The nanobody covered a patch where strand edges and loops meet the end of a helix on a bacterial 3-hydroxyacyl-ACP dehydratase, an enzyme of fatty acid synthesis. The patch mixes greasy side chains, acidic residues and exposed backbone. All structures and binding effects here were computed, and none was measured.

Target: MRLTNGLFIIESIQDTEGGFEAVLRTNPEHPIYKAHFPGSPITPGVCIIQAAGELLEKILNRKLYLKTVKNVKFLSVIIPEEGKKIRYSFSNIAEDENGVKTQVVVSDDSTVYAKISLIFSNERL

Starting nanobody, numbered sequentially: QVQLVETGGGSVQAGDSLTLSCAASERVSFGYYVGWYRQVPGKEREPVAALGSYENRTNYADSVEGRFTISRDNAKNTMYLRMSSLKPEDTAVYYCAAKFLRKGSRLRTYWGQGTQVTVSS

Predicted complex (target, then binder):
């Protein structure tokens, strides 16, 4: 199944020195863009965060439940375009008594869209 | 402490096949990223084969593509490198590597101690 009900399509997931990097393709045909916003499609921030969680589940091969959005900065809007790709870069992945945590940077070659710090539980909340 | 242990190395002749195994010393899921690397004395360690968690994608060095196959068996907590059509230039110390996320730590790469493979012409 595509990420966030077809909002993004995974092109690749690669290992990096400090974590992992996923390349996703945007989907301008997604129905959400008719509502968010008519004539001006903008990717909702909650979907950006949910996609990070879905990617981390695939990377770690674990079911994860979002526990905390510790910090989030939306620096630029993600406008969907045919053929457009964005990167989710995961770093500082660690697990402790509070759960699995990571930092995520969402970007492309020219723009940083978001910087996000997340904590997940291995168990349903 | 998690240790990776390579076995299956040895001396063989050109054209032979050899299978390397890598096992973790503790019962854990075998990694989100697993790989084999090799090192010839006097040169830097180089990647040979890798297997990622997403769709079990494999990547091979150009010099081994079509001859080597990486795989893993999570039930046995073991990773493998099947080497076919071995050549003298495949002579090296082979290292396995895996990324684990363990409670109480950051995501880390764990390395084995290495196993010698020697291919005579």
């Amino acid at each position: 199944m595509r990420l966030t009900n077809g909002l993004f399509i995974i092109e690749s997931i690669q290992d990096t020195e400090g974590g992992f990097e996923a390349v996703l393709r945007t989907n301008p045909e997604h129905p959400i863009y008719k509502a968010h916003f008519p004539g001006s499609p903008i990717t909702p921030g909650v979907c950006i965060i949910q996609a990070a969680g879905e990617l981390l589940e695939k990377i770690l091969n674990r079911k994860l439940y979002l526990k905390t959005v510790k910090n989030v900065k939306f620096l630029s809007v993600i406008i969907p375009e045919e053929g457009k790709k964005i990167r989710y870069s995961f770093s500082n992945i660690a697990e402790d008594e509070n759960g699995v945590k990571t930092q995520v940077v969402v970007s492309d070659d020219s723009t940083v869209y978001a910087k996000i710090s997340l904590i997940f539980s291995n168990e349903r909340l | 402490q998690v240790q990776l242990v390579e076995t299956g190395g040895g001396s063989v002749q050109a054209g032979d096949s050899l299978t390397l195994s890598c096992a973790a010393s503790e019962r854990v899921s075998f990694g989100y990223y697993v790989g084999w690397y090799r090192q010839v004395p006097g040169k830097e360690r180089e990647p040979v084969a890798a297997l990622g968690s997403y769709e079990n994608r494999t990547n091979y060095a150009d010099s081994v593509e079509g001859r080597f196959t990486i795989s893993r068996d999570n039930a046995k907590n073991t990773m493998y490198l099947r080497m076919s059509s071995l050549k003298p230039e495949d002579t090296a110390v082979y290292y396995c590597a895996a990324k684990f996320l363990r409670k109480g730590s950051r995501l880390r790469t764990y390395w084995g101690q290495g196993t010698q493979v020697t291919v005579s012409s």

Initially, the binder's CDR3 lay against target Phe20, Leu60 and the stretch from Asn92 to Glu95, with its Lys99 salt-bridged to target Asp15. CDR1 and CDR2 added tyrosine contacts. Each change is in the binder, and each variant is compared with the parent, the best design up to that point.

## Variant 1

With Y33F, L101F and L107F, predicted recognition of the target deteriorated sharply. Phe33 still met target Asp15, and the CDR3 phenylalanines reached additional target residues. However, position 101 lost its backbone hydrogen bond to target Arg62, and binder Ser105 lost its own to target Glu95. The larger rings may have displaced the loop.

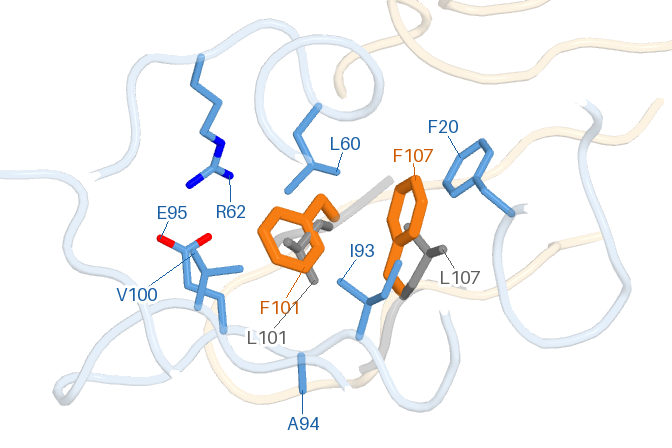
L101F and L107F near target Phe20, Leu60 and Ile93, with old side chains gray, new ones orange and target residues blue. In every panel, a dashed line is a polar contact in that particular model; some don't hold up in repeat predictions, and the text doesn't count them.

## Variant 2

All told, the Y32Q, R106P variant was predicted to bind no differently, so the parent stayed. In CDR1, Gln32 gave up target Phe20 but hydrogen-bonded to the backbone of Leu60. In CDR3, proline could not keep the arginine's hydrogen bond to target Asn92. Either these differences mattered little or they cancelled.

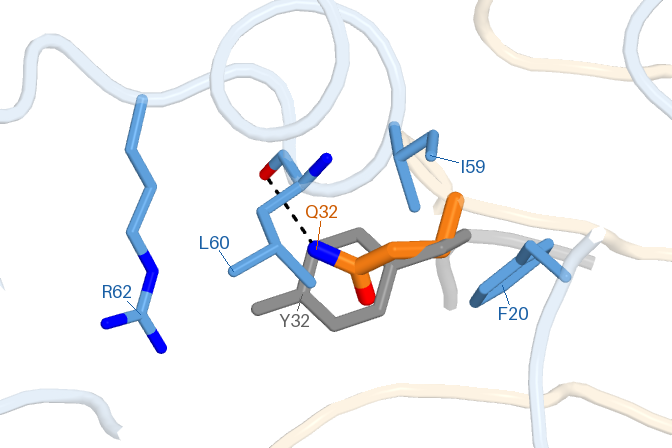
Y32Q beside target Phe20, Ile59 and Leu60.

## Variant 3

For Y32N, Y54L, K99Y and L101V, the predicted call was greatly reduced binding. No reliable pose emerged. Tyrosine could not reproduce Lys99's salt bridge to target Asp15, and valine shortened the side chain lying against target Leu60 and Ile93. Both are plausible causes, but neither was isolated.

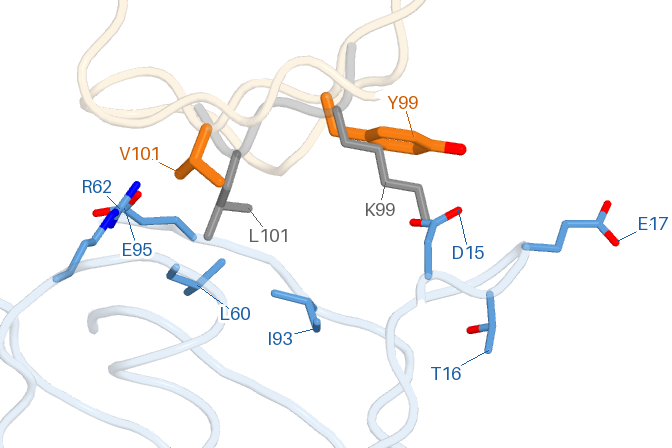
L101V and K99Y overlaid on the parent's pose, near target Asp15, Leu60 and Ile93.

## Variant 4

Predicted affinity for the G52Y, S53L, E55D variant went up, and it became the parent. None of these CDR2 residues held a steady target contact, and position 53 even stopped grazing target Lys58 and Ile59. Elsewhere, binder Tyr32 gained target Asp15 and binder Lys103 gained target Glu97. The benefit may have been indirect, through loop shape.

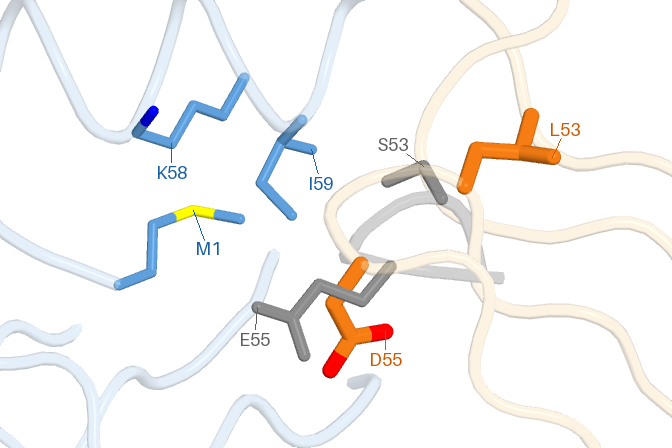
S53L and E55D with target Lys58 and Ile59.

## Variant 5

The modeled complex suggested that R102S with L107Q loosened binding. Position 102 had only skimmed the target. Gln107 kept the backbone pairing with target Ile93 but lost Gly19, and binder Tyr32 lost its hydrogen bond to the target's Ile13 backbone. A polar amide probably suited the greasy surface at Ile93 less well than leucine.

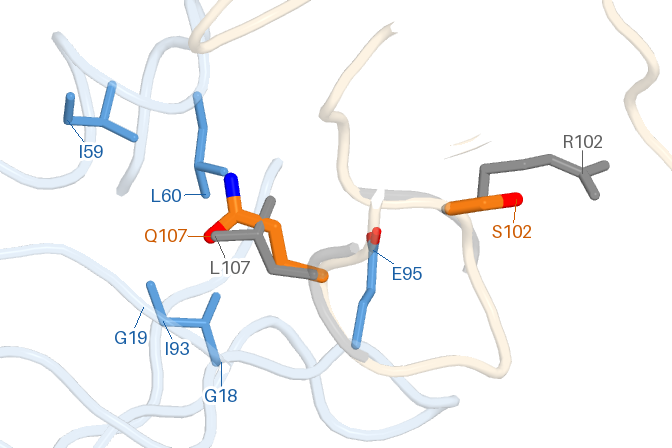
L107Q and R102S near target Gly19, Ile93 and Glu95.

## Variant 6

With R102H, G104L and S105R, engagement with the target likely faded a great deal. Positions 104 and 105 kept their backbone bonds to target Glu95, and Leu104 added Asp96. But binder Lys103 slipped off target Glu95 and Asp96, and binder Tyr32 lost its bond to target Ile13. Replacing the flexible glycine may have strained the CDR3 turn.

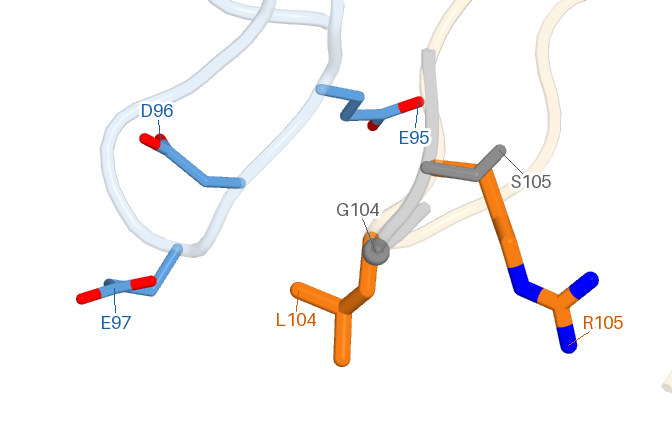
G104L and S105R beside target Glu95, Asp96 and Glu97.

## Variant 7

Once G31Q, R106S and L107R were made, predicted recognition deteriorated badly. The nanobody could not be placed with confidence. Gly31 and Arg106 had been marginal contacts, whereas Leu107 had rested against target Gly19 and Ile93, making a charge in that nonpolar spot the leading suspect.

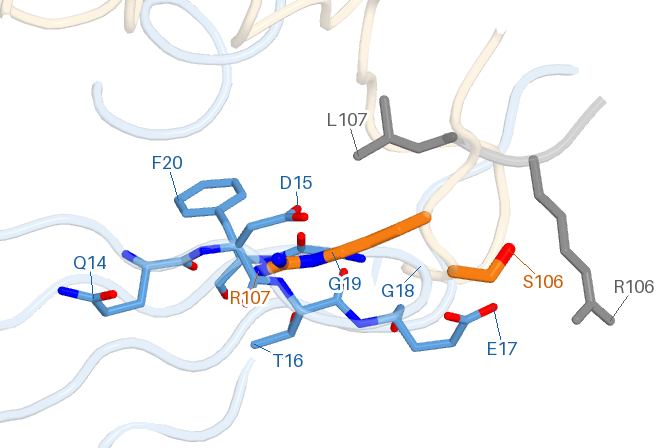
L107R and R106S overlaid on the parent's pose, near target Glu17, Gly19 and Phe20.

## Variant 8

Overall, the L101T, K103R, L107V variant was predicted to bind far more weakly. Its pose was uncertain. Arginine preserved the charge facing the target's acidic Glu95, Asp96 and Glu97, but both leucines beside target Ile93 became shorter and beta-branched, perhaps leaving that surface poorly covered.

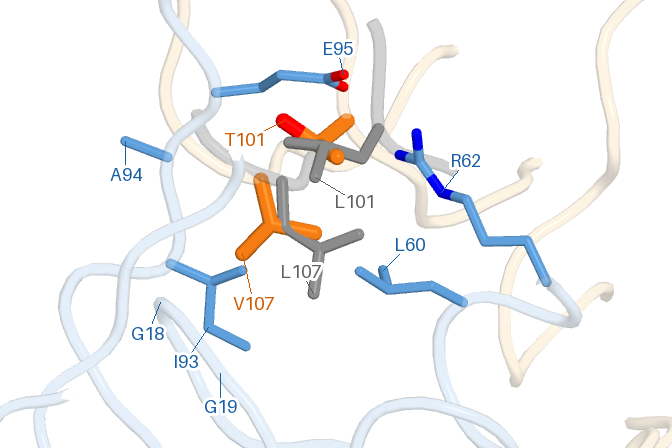
L101T and L107V near target Leu60, Ile93 and Ala94.

## Variant 9

The prediction for G31R, Y54E and R102Q was a large drop in binding. Arg31 reached target Ile59 and Gln102 brushed target Glu95, while binder Tyr32 lost hydrogen bonds to the target backbone at Ile13 and Ile59. Glu54 still met target Ile13, though a carboxylate is presumably a poorer partner for isoleucine than an aromatic ring.

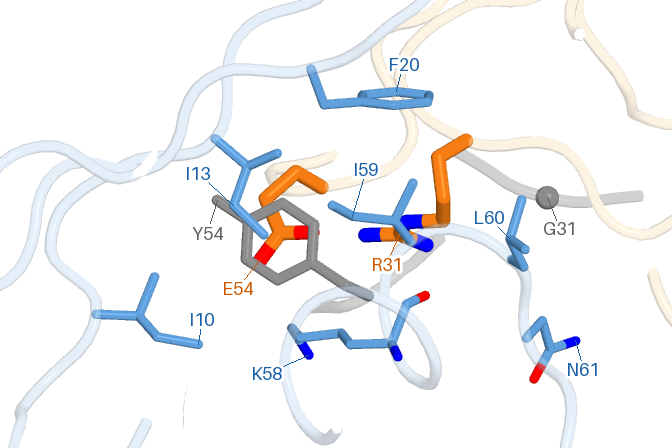
G31R and Y54E with target Ile13, Lys58 and Ile59.

## Variant 10

Predicted affinity went down with Y33F, Y54F, D55E and S105F. Phe33 gained target Phe20, Phe54 added target Lys58, Glu55 grazed that lysine, and Phe105 kept its backbone bond to target Glu95. Binder Tyr52 took over contact with target Ile13 as binder Tyr32 lost both Ile13 and Asp15. These mixed shifts did not clearly explain the decline.

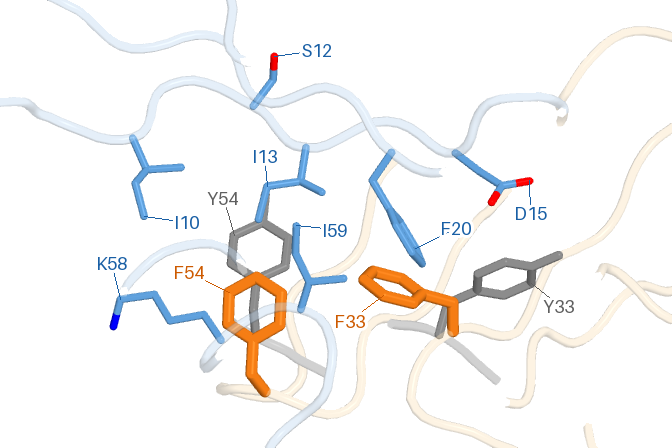
Y54F and Y33F near target Ile13, Phe20 and Lys58.

## Variant 11

Modeling suggested that F30Y, L101F, G104V and R106P loosened binding severely. No dependable pose was found. Phe30 and Arg106 had been peripheral, and R106P had appeared in the neutral variant 2. Suspicion therefore fell on the bulkier ring at 101, between target Leu60 and Ile93, and on the branched valine in the turn beside target Glu95.

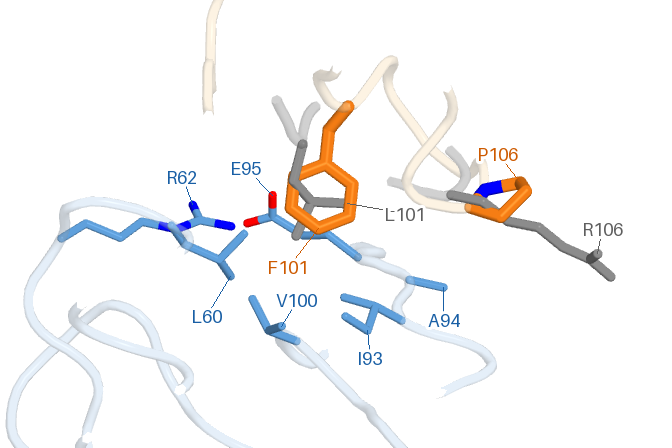
L101F and R106P near target Leu60, Ile93 and Val100.

## Variant 12

With F30R, Y32Q, Y33V and Y54F, engagement likely intensified, and this became the parent. Arg30 made no steady contact. Gln32 exchanged the tyrosine's hydrogen bonds for contact with target Phe20, Ile59 and Leu60. Val33 reached target Asp15 and Phe20, which Tyr33 had not held in the parent, and Phe54 extended from target Ile13 to Phe20 and Ile59.

In CDR2, binder Tyr52 settled against target Gln14 and Asp15, and binder Arg57 bonded to the target's Ile13 backbone, although binder Leu101 lost its bond to target Arg62. Smaller CDR1 side chains may have let both loops close around the hydrophobic patch, but no single change could be credited.

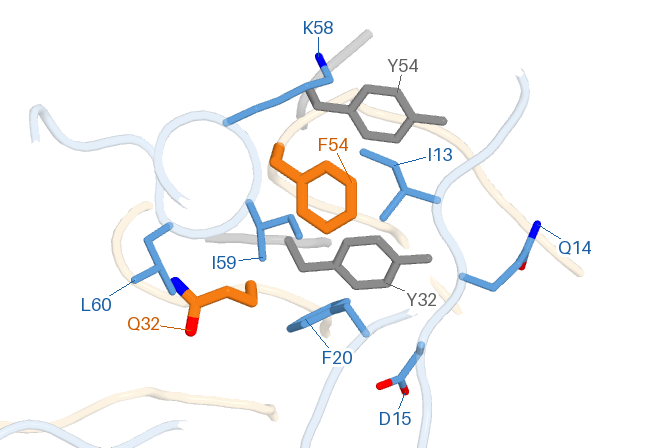
Y32Q and Y54F near target Ile13, Phe20, Ile59 and Leu60.

## Variant 13

When D55E, G104R and L107G were made, predicted recognition deteriorated steeply. The complex had no trustworthy pose. Asp55 had only brushed target Lys58, so the CDR3 changes seemed likelier causes: the turn lost its glycine, and position 107 lost the side chain covering target Phe20 and Ile93.

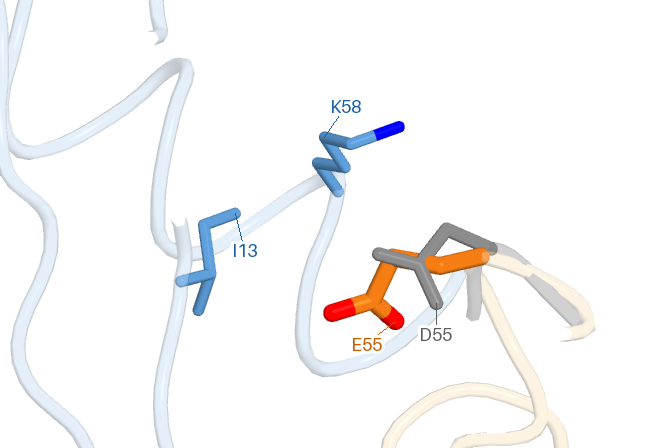
D55E overlaid on the parent's pose, with target Ile13 and Lys58.

## Variant 14

On balance, the Y52R, R57V variant was predicted to bind more weakly. Arg52 took over the hydrogen bond to the target's Ile13 backbone, while Val57 made no steady contact. Binder Leu101 regained its bond to target Arg62, but that apparently did not offset these CDR2 changes, which removed the ring lying across target Gln14 and Asp15.

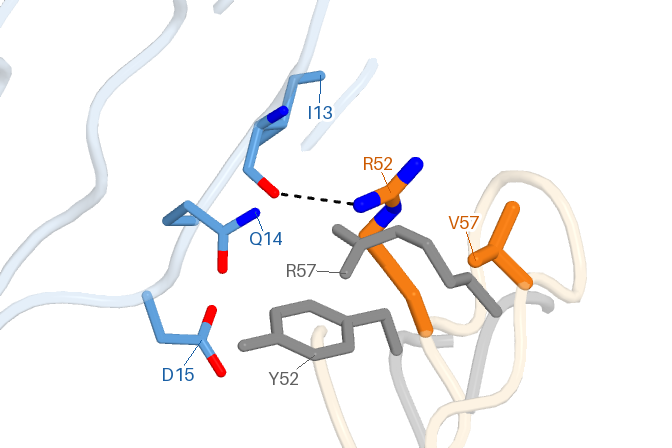
Y52R and R57V beside target Ile13, Gln14 and Asp15.

## Variant 15

For R57K and L107M, the predicted call was enhanced binding, and both were carried forward. Lys57 gave up the bond to target Ile13 and only grazed Glu11, while binder Asn59 gained a hydrogen bond to target Gln14. Met107 kept leucine's contacts with target Phe20 and Ile93, including the backbone pairing. Its flexible nonpolar chain may have fitted better, though the changes were not tested separately.

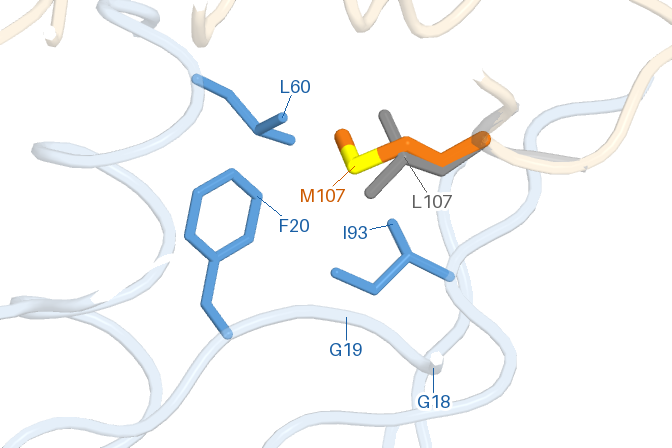
L107M near target Phe20, Leu60 and Ile93.

## Variant 16

Predicted affinity for the Y52Q, L101P variant went down sharply. No convincing pose remained. Tyr52 had lain against and hydrogen-bonded to target Gln14 and Asp15, and glutamine lacked its broad ring. Proline constrained the CDR3 backbone and removed leucine's reach toward target Leu60 and Ile93. Either could have been responsible.

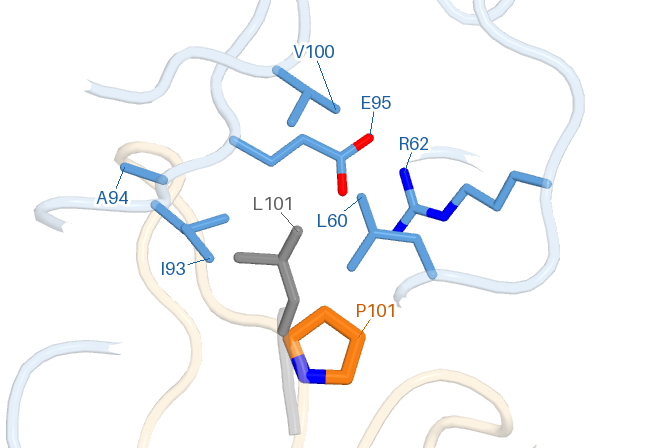
L101P overlaid on the parent's pose, near target Leu60, Ile93 and Glu95.

## The resulting design

Variant 15 was the best overall, with far better predicted binding than the start and a confidently modeled interface. It carried F30R, Y32Q, Y33V, G52Y, S53L, Y54F, E55D, R57K and L107M.

Final nanobody: QVQLVETGGGSVQAGDSLTLSCAASERVSRGQVVGWYRQVPGKEREPVAALYLFDNKTNYADSVEGRFTISRDNAKNTMYLRMSSLKPEDTAVYYCAAKFLRKGSRMRTYWGQGTQVTVSS

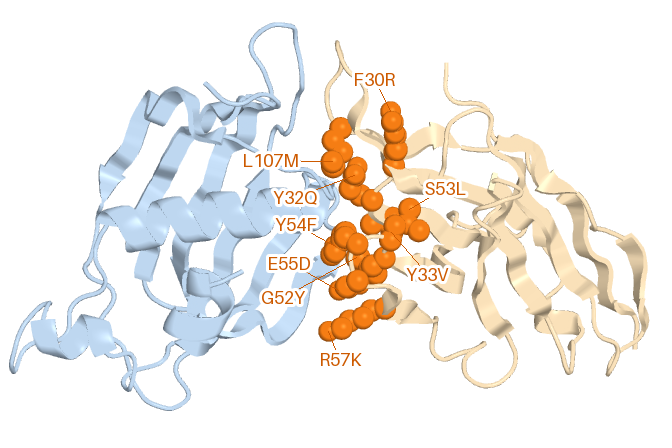
The final complex, with the target pale blue, the binder pale orange and side chains that differ from the start as orange spheres.

The predictions favored covering the target's hydrophobic Ile13, Phe20, Ile59, Leu60 and Ile93 with well-fitted side chains: leucine at binder position 101, methionine or leucine at 107, an aromatic ring at 54, and the smaller Gln32 and Val33 alongside. Around that core, the best design set binder Tyr52 and Asn59 against target Gln14, binder Lys99 against target Asp15, and binder Lys103 against target Glu95 and Glu97. Its CDR3 backbone paired with the target's at Ile93 and Glu95.

The predictions argued against replacing binder Leu101, Gly104 or Tyr52, and against polar, shortened or aromatic residues at 107. Because changes always came in groups, these are recurring patterns rather than proven single-residue effects. Extra contacts alone were a poor guide, particularly when they came with the loss of backbone hydrogen bonds along CDR3.